# Self-study: reading a designed interface on a JAB domain protein

The target is a JAB domain-containing protein from Cyanobacteriota, possibly just one domain of it. Many JAB domains are metal-dependent proteases that remove ubiquitin or similar tags.

Target sequence: MTAQAPDQLRVDGHWLIVLERTLNAALPEEGCALLLGKTKDKSLELHRVWPCCNRWEPARERDHRFLLDPREQLLAQRWAREHALQVIGSAHSHPTSAAIPSQTDRELCFGPTLMVIASGLGNKRWRAWWLSGDDDGCEPRELPLRQGLAAGDQRLGK

The binder is an 87-residue minibinder. Starting sequence: MEGVELEFPDNEEYLAILRVRLSDNPDDELFDLIEYVAENVDDDKIYEALQKGINLVVAYVAEHGFSDDLNVTIYVTRDGDVEVEIE

The site on the target mixes greasy and charged surface. Helices supply W15, R21, T22, A25, L75, R78, W79 and E82; a strand supplies R48, V49, W50 and P51; loops add C52 and C53. The starting binder meets it with two helices. On helix 1, F31 lies against the target's L36, R48, W50 and W79, and I34 against P51. On helix 2, D44 forms a salt bridge with R21, while Y47 covers R21, T22 and A25.

Everything here, structures and binding outcomes alike, is computed; none of it has been measured in a laboratory. Each step alters the parent sequence, meaning the best design so far.

## Step 1: I34→L/Y47→S

What is the net effect on binding when the parent sequence is altered to give the I34→L/Y47→S variant?

A net loss in predicted binding, so the parent stays. In the parent, I34 sits against the target's P51, and Y47 covers R21, T22 and A25 and hydrogen-bonds to T22. The variant yields no trustworthy placement, so its contacts can't be read. Serine is probably too small to replace tyrosine's coverage.

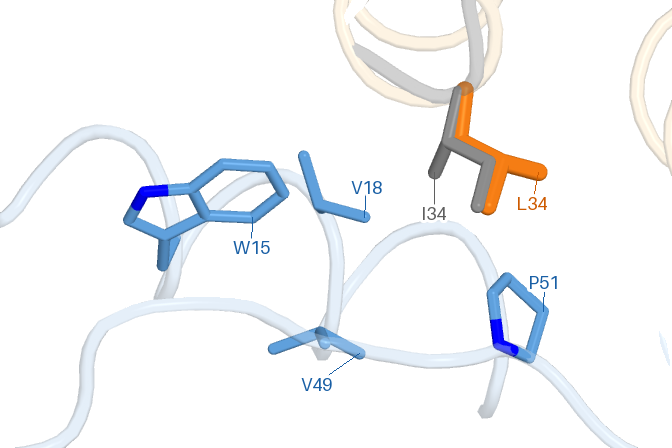
I34→L, with the old side chain gray, the new one orange and the target's W15, V18, V49 and P51 blue; the variant is laid onto the earlier design's pose. Each close-up shows one of several predicted models, with close polar atoms joined by dashes; the text follows the consensus of the predictions, so the two can differ.

## Step 2: D27→E/F31→Y

Is the D27→E/F31→Y variant a downgrade from the parent sequence?

Yes, a predicted downgrade, and it is not carried forward. D27 packs against the target's W79 but lies near E82, which is also negative. F31 fills the space between R48, W50 and W79. Both substitutions are conservative, and without a reliable pose the contacts do not explain the loss.

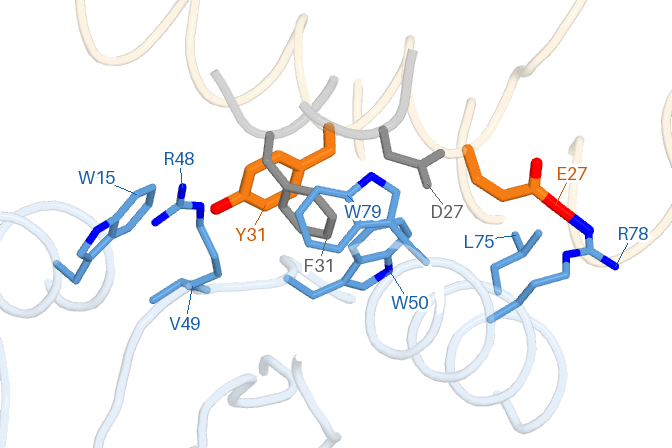
D27→E and F31→Y, near the target's R48, W50, R78 and W79.

## Step 3: F31→L/N55→Y

Should F31→L/N55→Y go into the affinity-maturation round?

No; it is predicted to undermine binding, and the parent remains. F31 gives up its ring for leucine's smaller, non-aromatic side chain, which likely suits the target's W50 and W79 less well. N55, on helix 2, has only slight contact with P51, C52 and E72 beforehand. The new pose is too uncertain to show what either newcomer does.

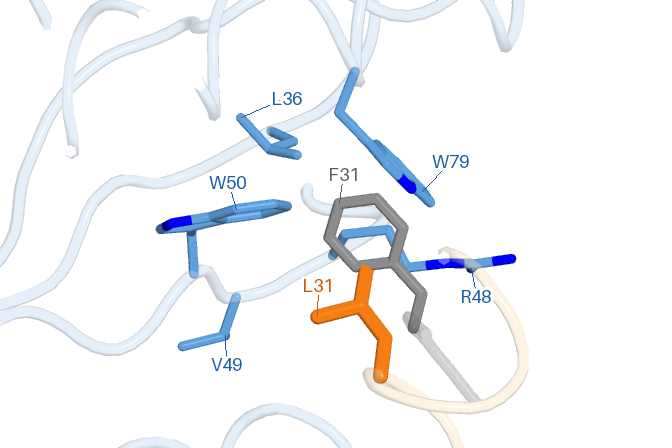
F31→L, with the target's L36, R48, V49, W50 and W79.

## Step 4: D42→V/D44→L

Does D42→V/D44→L compromise recognition of the target?

No, predicted recognition is about the same, and the parent is kept. D44 loses its salt bridge with the target's R21, but L44 packs on R21, N24 and A25 instead. Residue 42, in the loop between the helices, only grazes R21 either way. Greasy contact seems to make up for the lost charge pair.

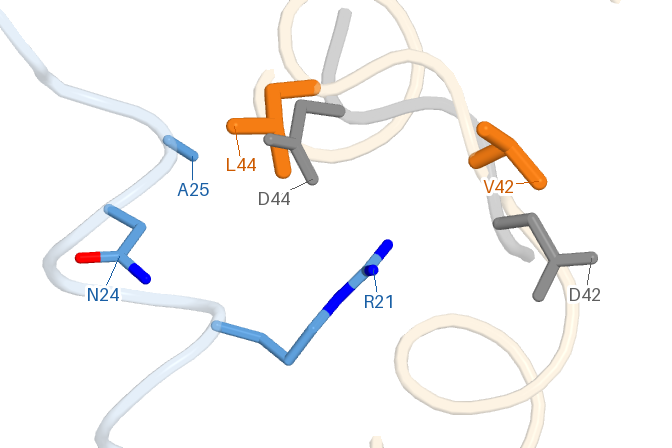
D44→L and D42→V, beside the target's R21, N24 and A25.

## Step 5: Y47→E/Q51→V

What is the net effect of the Y47→E/Q51→V variant on binding?

A net loss in predicted binding; the parent stands. Y47 provides packing and a hydrogen bond to the target's T22, and Q51 packs on P51. No dependable pose emerges for the variant. Glutamate lacks tyrosine's aromatic surface, which may matter more here than placing a negative charge near R21.

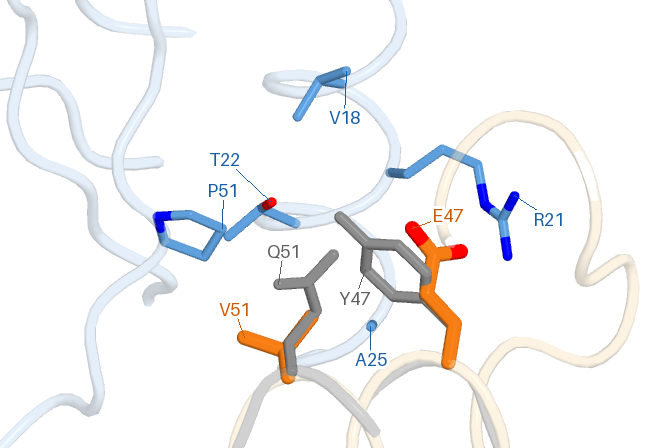
Y47→E and Q51→V, laid onto the earlier design's pose, with the target's V18, R21, T22, A25 and P51.

## Step 6: N25→Q/P26→M

Should the N25→Q/P26→M variant be considered a downgrade from the parent sequence?

No, it is predicted to be a lateral move, and the parent is retained. These residues sit where the loop runs into helix 1. Neither has a lasting contact with the target before or after, which fits the flat result.

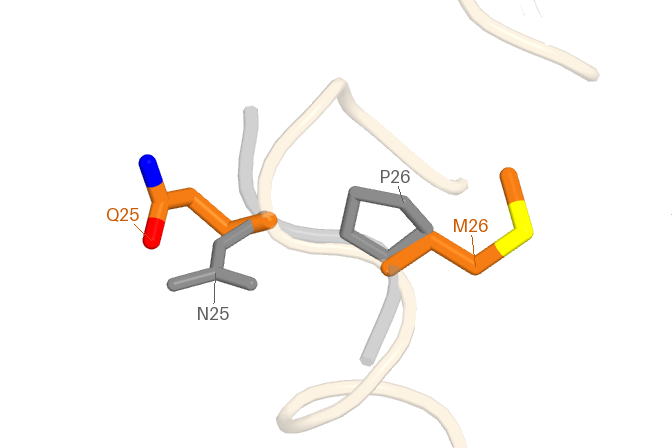
N25→Q and P26→M, with the old binder laid onto the new pose and no target residue close enough to draw.

## Step 7: E48→Y/A59→M

Should E48→Y/A59→M go into the affinity-maturation round?

Yes; it is predicted to improve binding, and both substitutions join the parent sequence. On helix 2, E48 packs on the target's A25; Y48 reaches A26 as well. A59 has no steady contact, whereas M59 packs on R71. Larger side chains probably cover more of the target, though the pair cannot be credited separately.

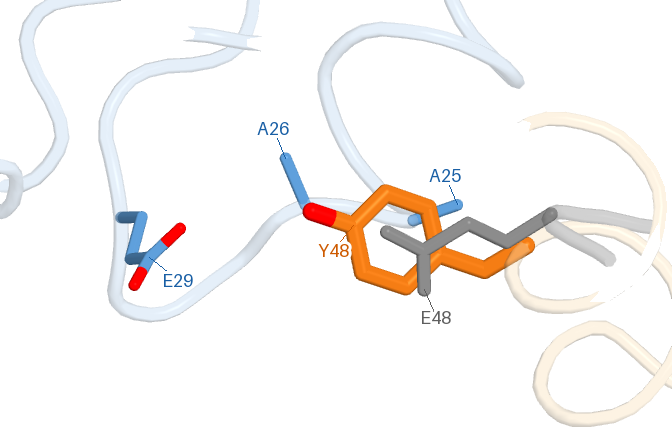
E48→Y, with the target's A25, A26 and E29.

## Step 8: A62→F/E63→Y

Does A62→F/E63→Y compromise recognition of the target?

No, recognition is predicted to be roughly unchanged, so the parent stays. A62, near the end of helix 2, packs on the target's R71 and L75, but F62 finds no steady contact. Y63 now packs on R71, where E63 touched nothing. One contact appears to stand in for the other.

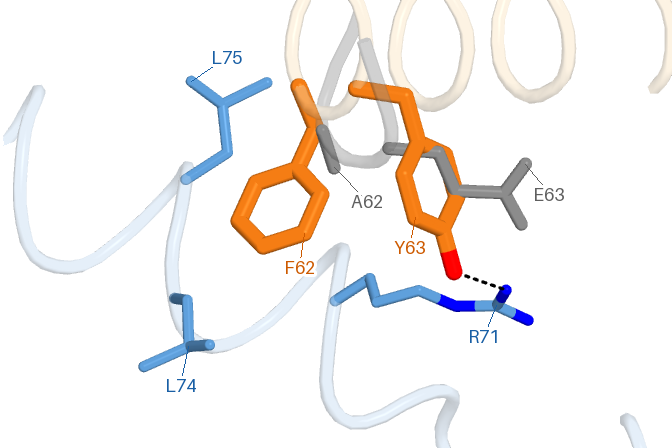
A62→F and E63→Y, near the target's R71, L74 and L75.

## Step 9: D27→E/D42→P

What is the net effect on binding of the D27→E/D42→P variant?

A net gain in predicted binding, and both substitutions are carried forward. E27 keeps the salt bridge D27 makes with the target's R78, but loses the packing on W79. P42 no longer makes the backbone hydrogen bond to R21. Elsewhere, the binder's D32 gains a salt bridge with R48. With losses beside gains, the contacts do not settle the cause.

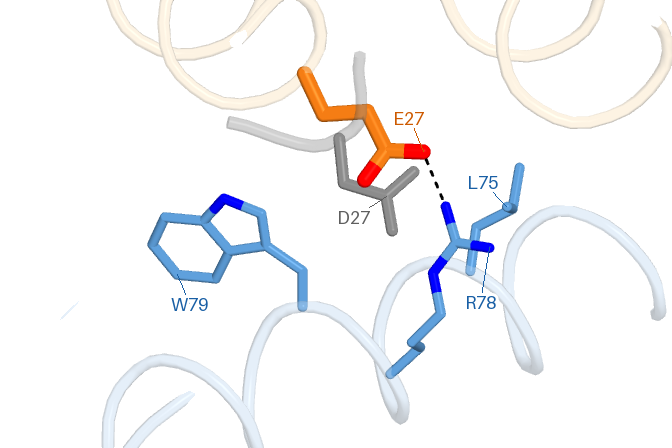
D27→E, with the target's L75, R78 and W79.

## Step 10: E27→H/F31→Q

Is the E27→H/F31→Q variant a downgrade from the parent sequence?

Yes, a predicted downgrade, and it is dropped. H27 barely meets the target's R78 and W79, and the salt bridge with R78 is gone. Q31 still packs on W50 and W79 but loses W15, R48 and V49. Polar glutamine is likely a poorer partner than phenylalanine for this aromatic patch.

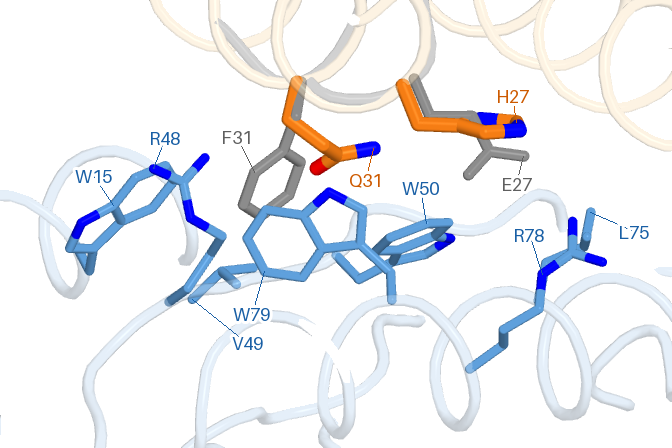
F31→Q and E27→H, around the target's W15, R48, V49, W50, L75, R78 and W79.

## Step 11: E35→N/K52→R

Should E35→N/K52→R go into the affinity-maturation round?

No; it is predicted to weaken binding, and the parent holds. E35, on helix 1, hydrogen-bonds to the target's H14 and packs on H14 and W15; N35 keeps only W15, perhaps because it is shorter. K52 packs on C53, but R52 has no steady contact. The binder's D32 also loses its salt bridge with R48.

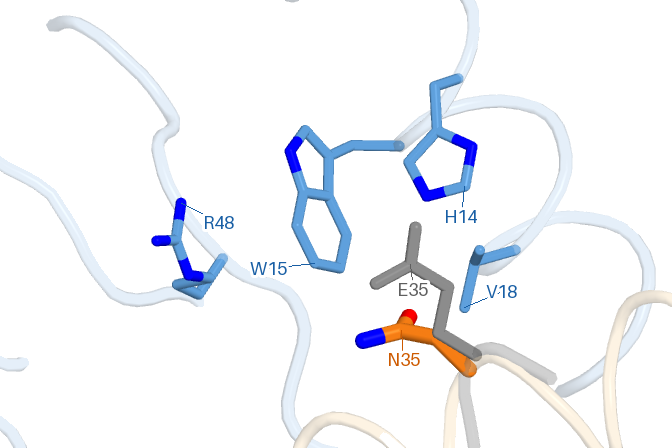
E35→N, with the target's H14, W15, V18 and R48.

## Step 12: A38→L/K52→L

Does A38→L/K52→L compromise recognition of the target?

Yes, and by a large margin in the prediction; the parent is unchanged. A38 packs on the target's V18, and its backbone hydrogen-bonds to R21. L38 barely meets either residue, and L52 barely meets C53. The extra bulk at 38 goes unused, but the contacts do not show which substitution does the harm.

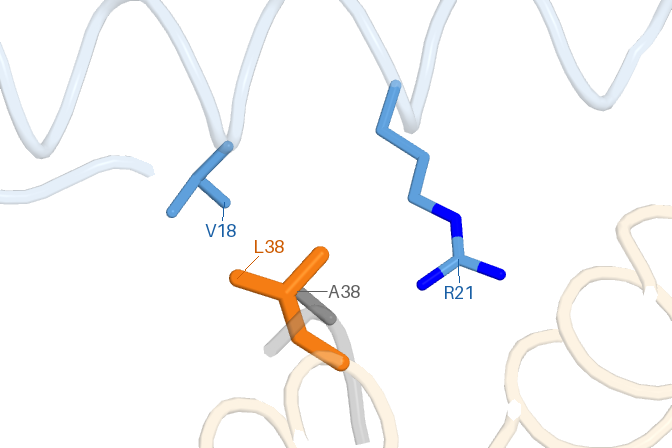
A38→L, with the target's V18 and R21.

## Step 13: D32→W/F31→E

What is the net effect on binding of the D32→W/F31→E variant?

A net loss in predicted binding, so the parent stays. E31 gains a salt bridge with the target's R48 and still packs on W50 and W79, but contact with W15 and V49 goes. W32 has no steady contact, where D32 paired with R48. One new charge pair probably does not repay the lost aromatic surface.

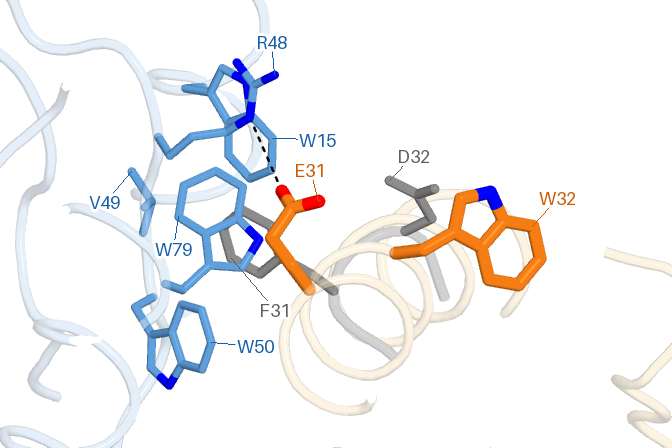
F31→E and D32→W, beside the target's W15, R48, V49, W50 and W79.

## Step 14: E35→L/Q51→R

Should the E35→L/Q51→R variant be considered a downgrade from the parent sequence?

No, a large predicted upgrade, and both substitutions are carried forward. L35 gives up the hydrogen bond to the target's H14 and packs on W15 and P51. R51 forms a salt bridge with E72, packs on C52, and hydrogen-bonds to the backbone of P51. Salt bridges from the binder's E27 and D32 are lost. Arginine's positive charge suits E72, though leucine may contribute too.

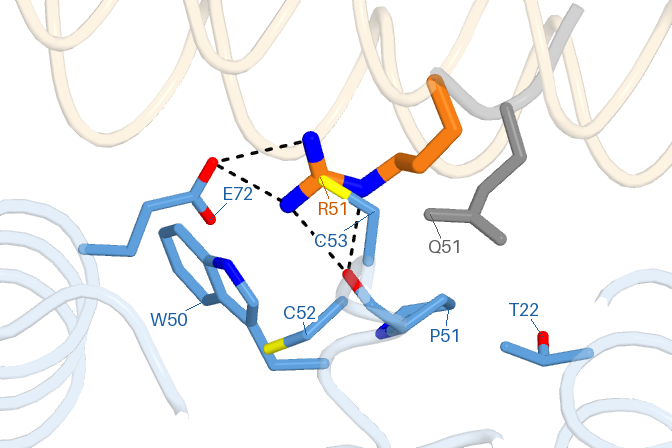
Q51→R, with the target's T22, W50, P51, C52, C53 and E72.

## Step 15: F31→Y/M59→A

Should F31→Y/M59→A go into the affinity-maturation round?

Optional; predicted binding is about the same, and the parent is kept. Y31 retains F31's contacts with the target's R48, V49, W50 and W79 and adds a hydrogen bond to the backbone of V49. A59 still packs on R71. Tyrosine keeps the aromatic ring, which may be why it is tolerated here.

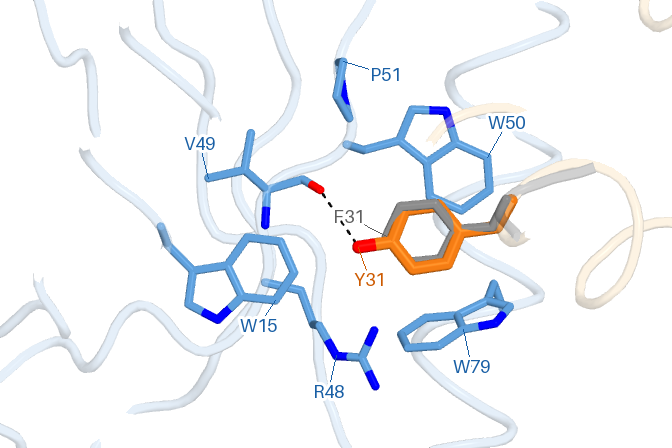
F31→Y, with the target's W15, R48, V49, W50, P51 and W79.

## Step 16: A38→I/Y75→R

Does A38→I/Y75→R compromise recognition of the target?

No, predicted recognition is essentially unaffected, and the parent remains. I38 keeps the backbone hydrogen bond to the target's R21 and packs on R21, T22 and P51. Meanwhile the binder's Y47 loses its packing on R21 and its hydrogen bond to T22, so gain and loss may cancel. Residue 75, on a strand, has no steady contact either way.

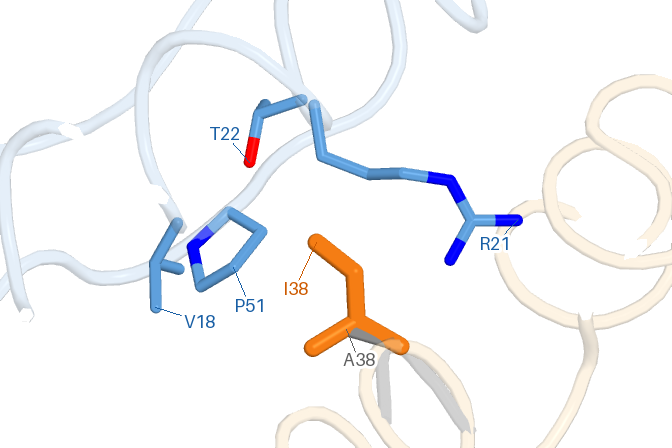
A38→I, with the target's V18, R21, T22 and P51.

## Step 17: Y47→D/R51→M

What is the net effect on binding of the Y47→D/R51→M variant?

A large net loss in predicted binding; the parent stands. Y47 packs on the target's R21 and A25 and hydrogen-bonds to T22, while R51 pairs with E72. No reliable pose remains. Uncharged methionine cannot form that salt bridge, and aspartate lacks tyrosine's ring; either could contribute.

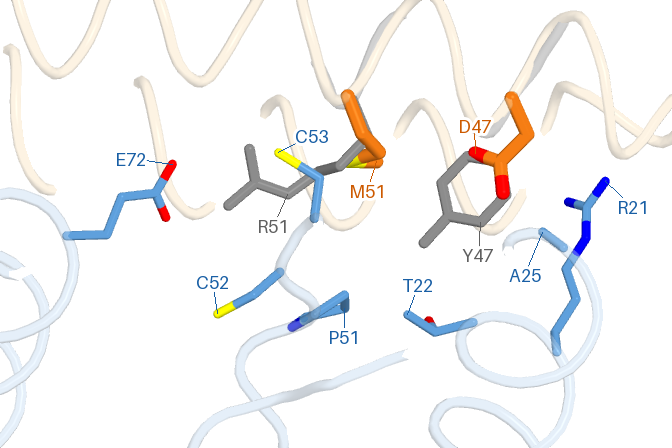
R51→M and Y47→D, laid onto the earlier design's pose, with the target's R21, T22, A25, P51, C52, C53 and E72.

## Step 18: A38→I/V58→I

Is the A38→I/V58→I variant a downgrade from the parent sequence?

No, essentially a lateral move by prediction, and the parent is retained. I38 again packs on the target's R21, T22 and P51 while Y47 loses contacts. I58 keeps V58's packing on E72 and L75 but not on R71. Valine and isoleucine are similar greasy side chains, consistent with little change.

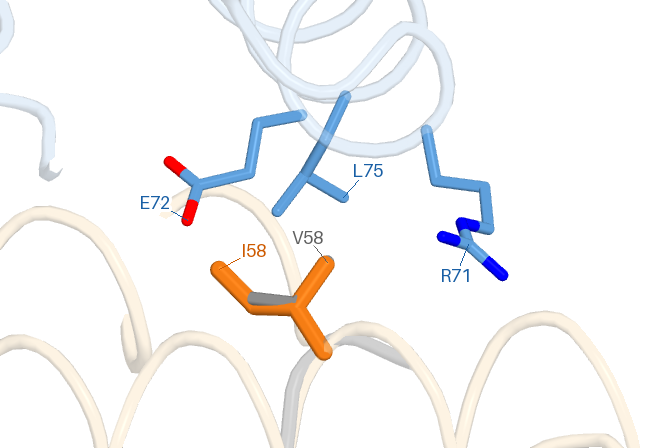
V58→I, with the target's R71, E72 and L75.

## The design that stands at the end

The best design is the one from step 14, carrying D27→E, E35→L, D42→P, E48→Y, Q51→R and A59→M. It is predicted to bind far better than the start, with a confident modelled interface.

Final sequence: MEGVELEFPDNEEYLAILRVRLSDNPEDELFDLILYVAENVPDDKIYYALRKGINLVVMYVAEHGFSDDLNVTIYVTRDGDVEVEIE

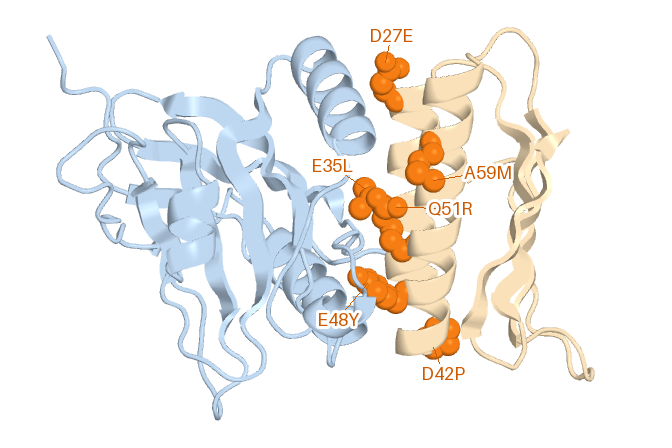
The whole final complex, target pale blue and binder pale orange, with side chains that differ from the start as orange spheres.

## What does this target want from a binder?

The predictions favor an aromatic side chain at binder position 31, against the target's R48, V49, W50 and W79. Leucine, glutamine and glutamate all fare worse there, each alongside another substitution; tyrosine loses once and holds level once.

Position 47 favors tyrosine, facing R21, T22 and A25. Serine, glutamate and aspartate all accompany losses, so small or acidic replacements are best avoided, though none was tested alone.

Position 51 favors arginine, opposite E72, and position 35 favors leucine, against W15 and P51. They arrive together, so their shares are unknown. Tyrosine at 48 looks useful against A25 and A26; its partner M59 seems less critical, since alanine is tolerated there in step 15.

Position 38 accepts alanine or isoleucine, while leucine appears only in a much weaker pair. Valine or isoleucine suits 58, by L75. At 44, either a negative charge to meet R21 or a greasy leucine seems acceptable.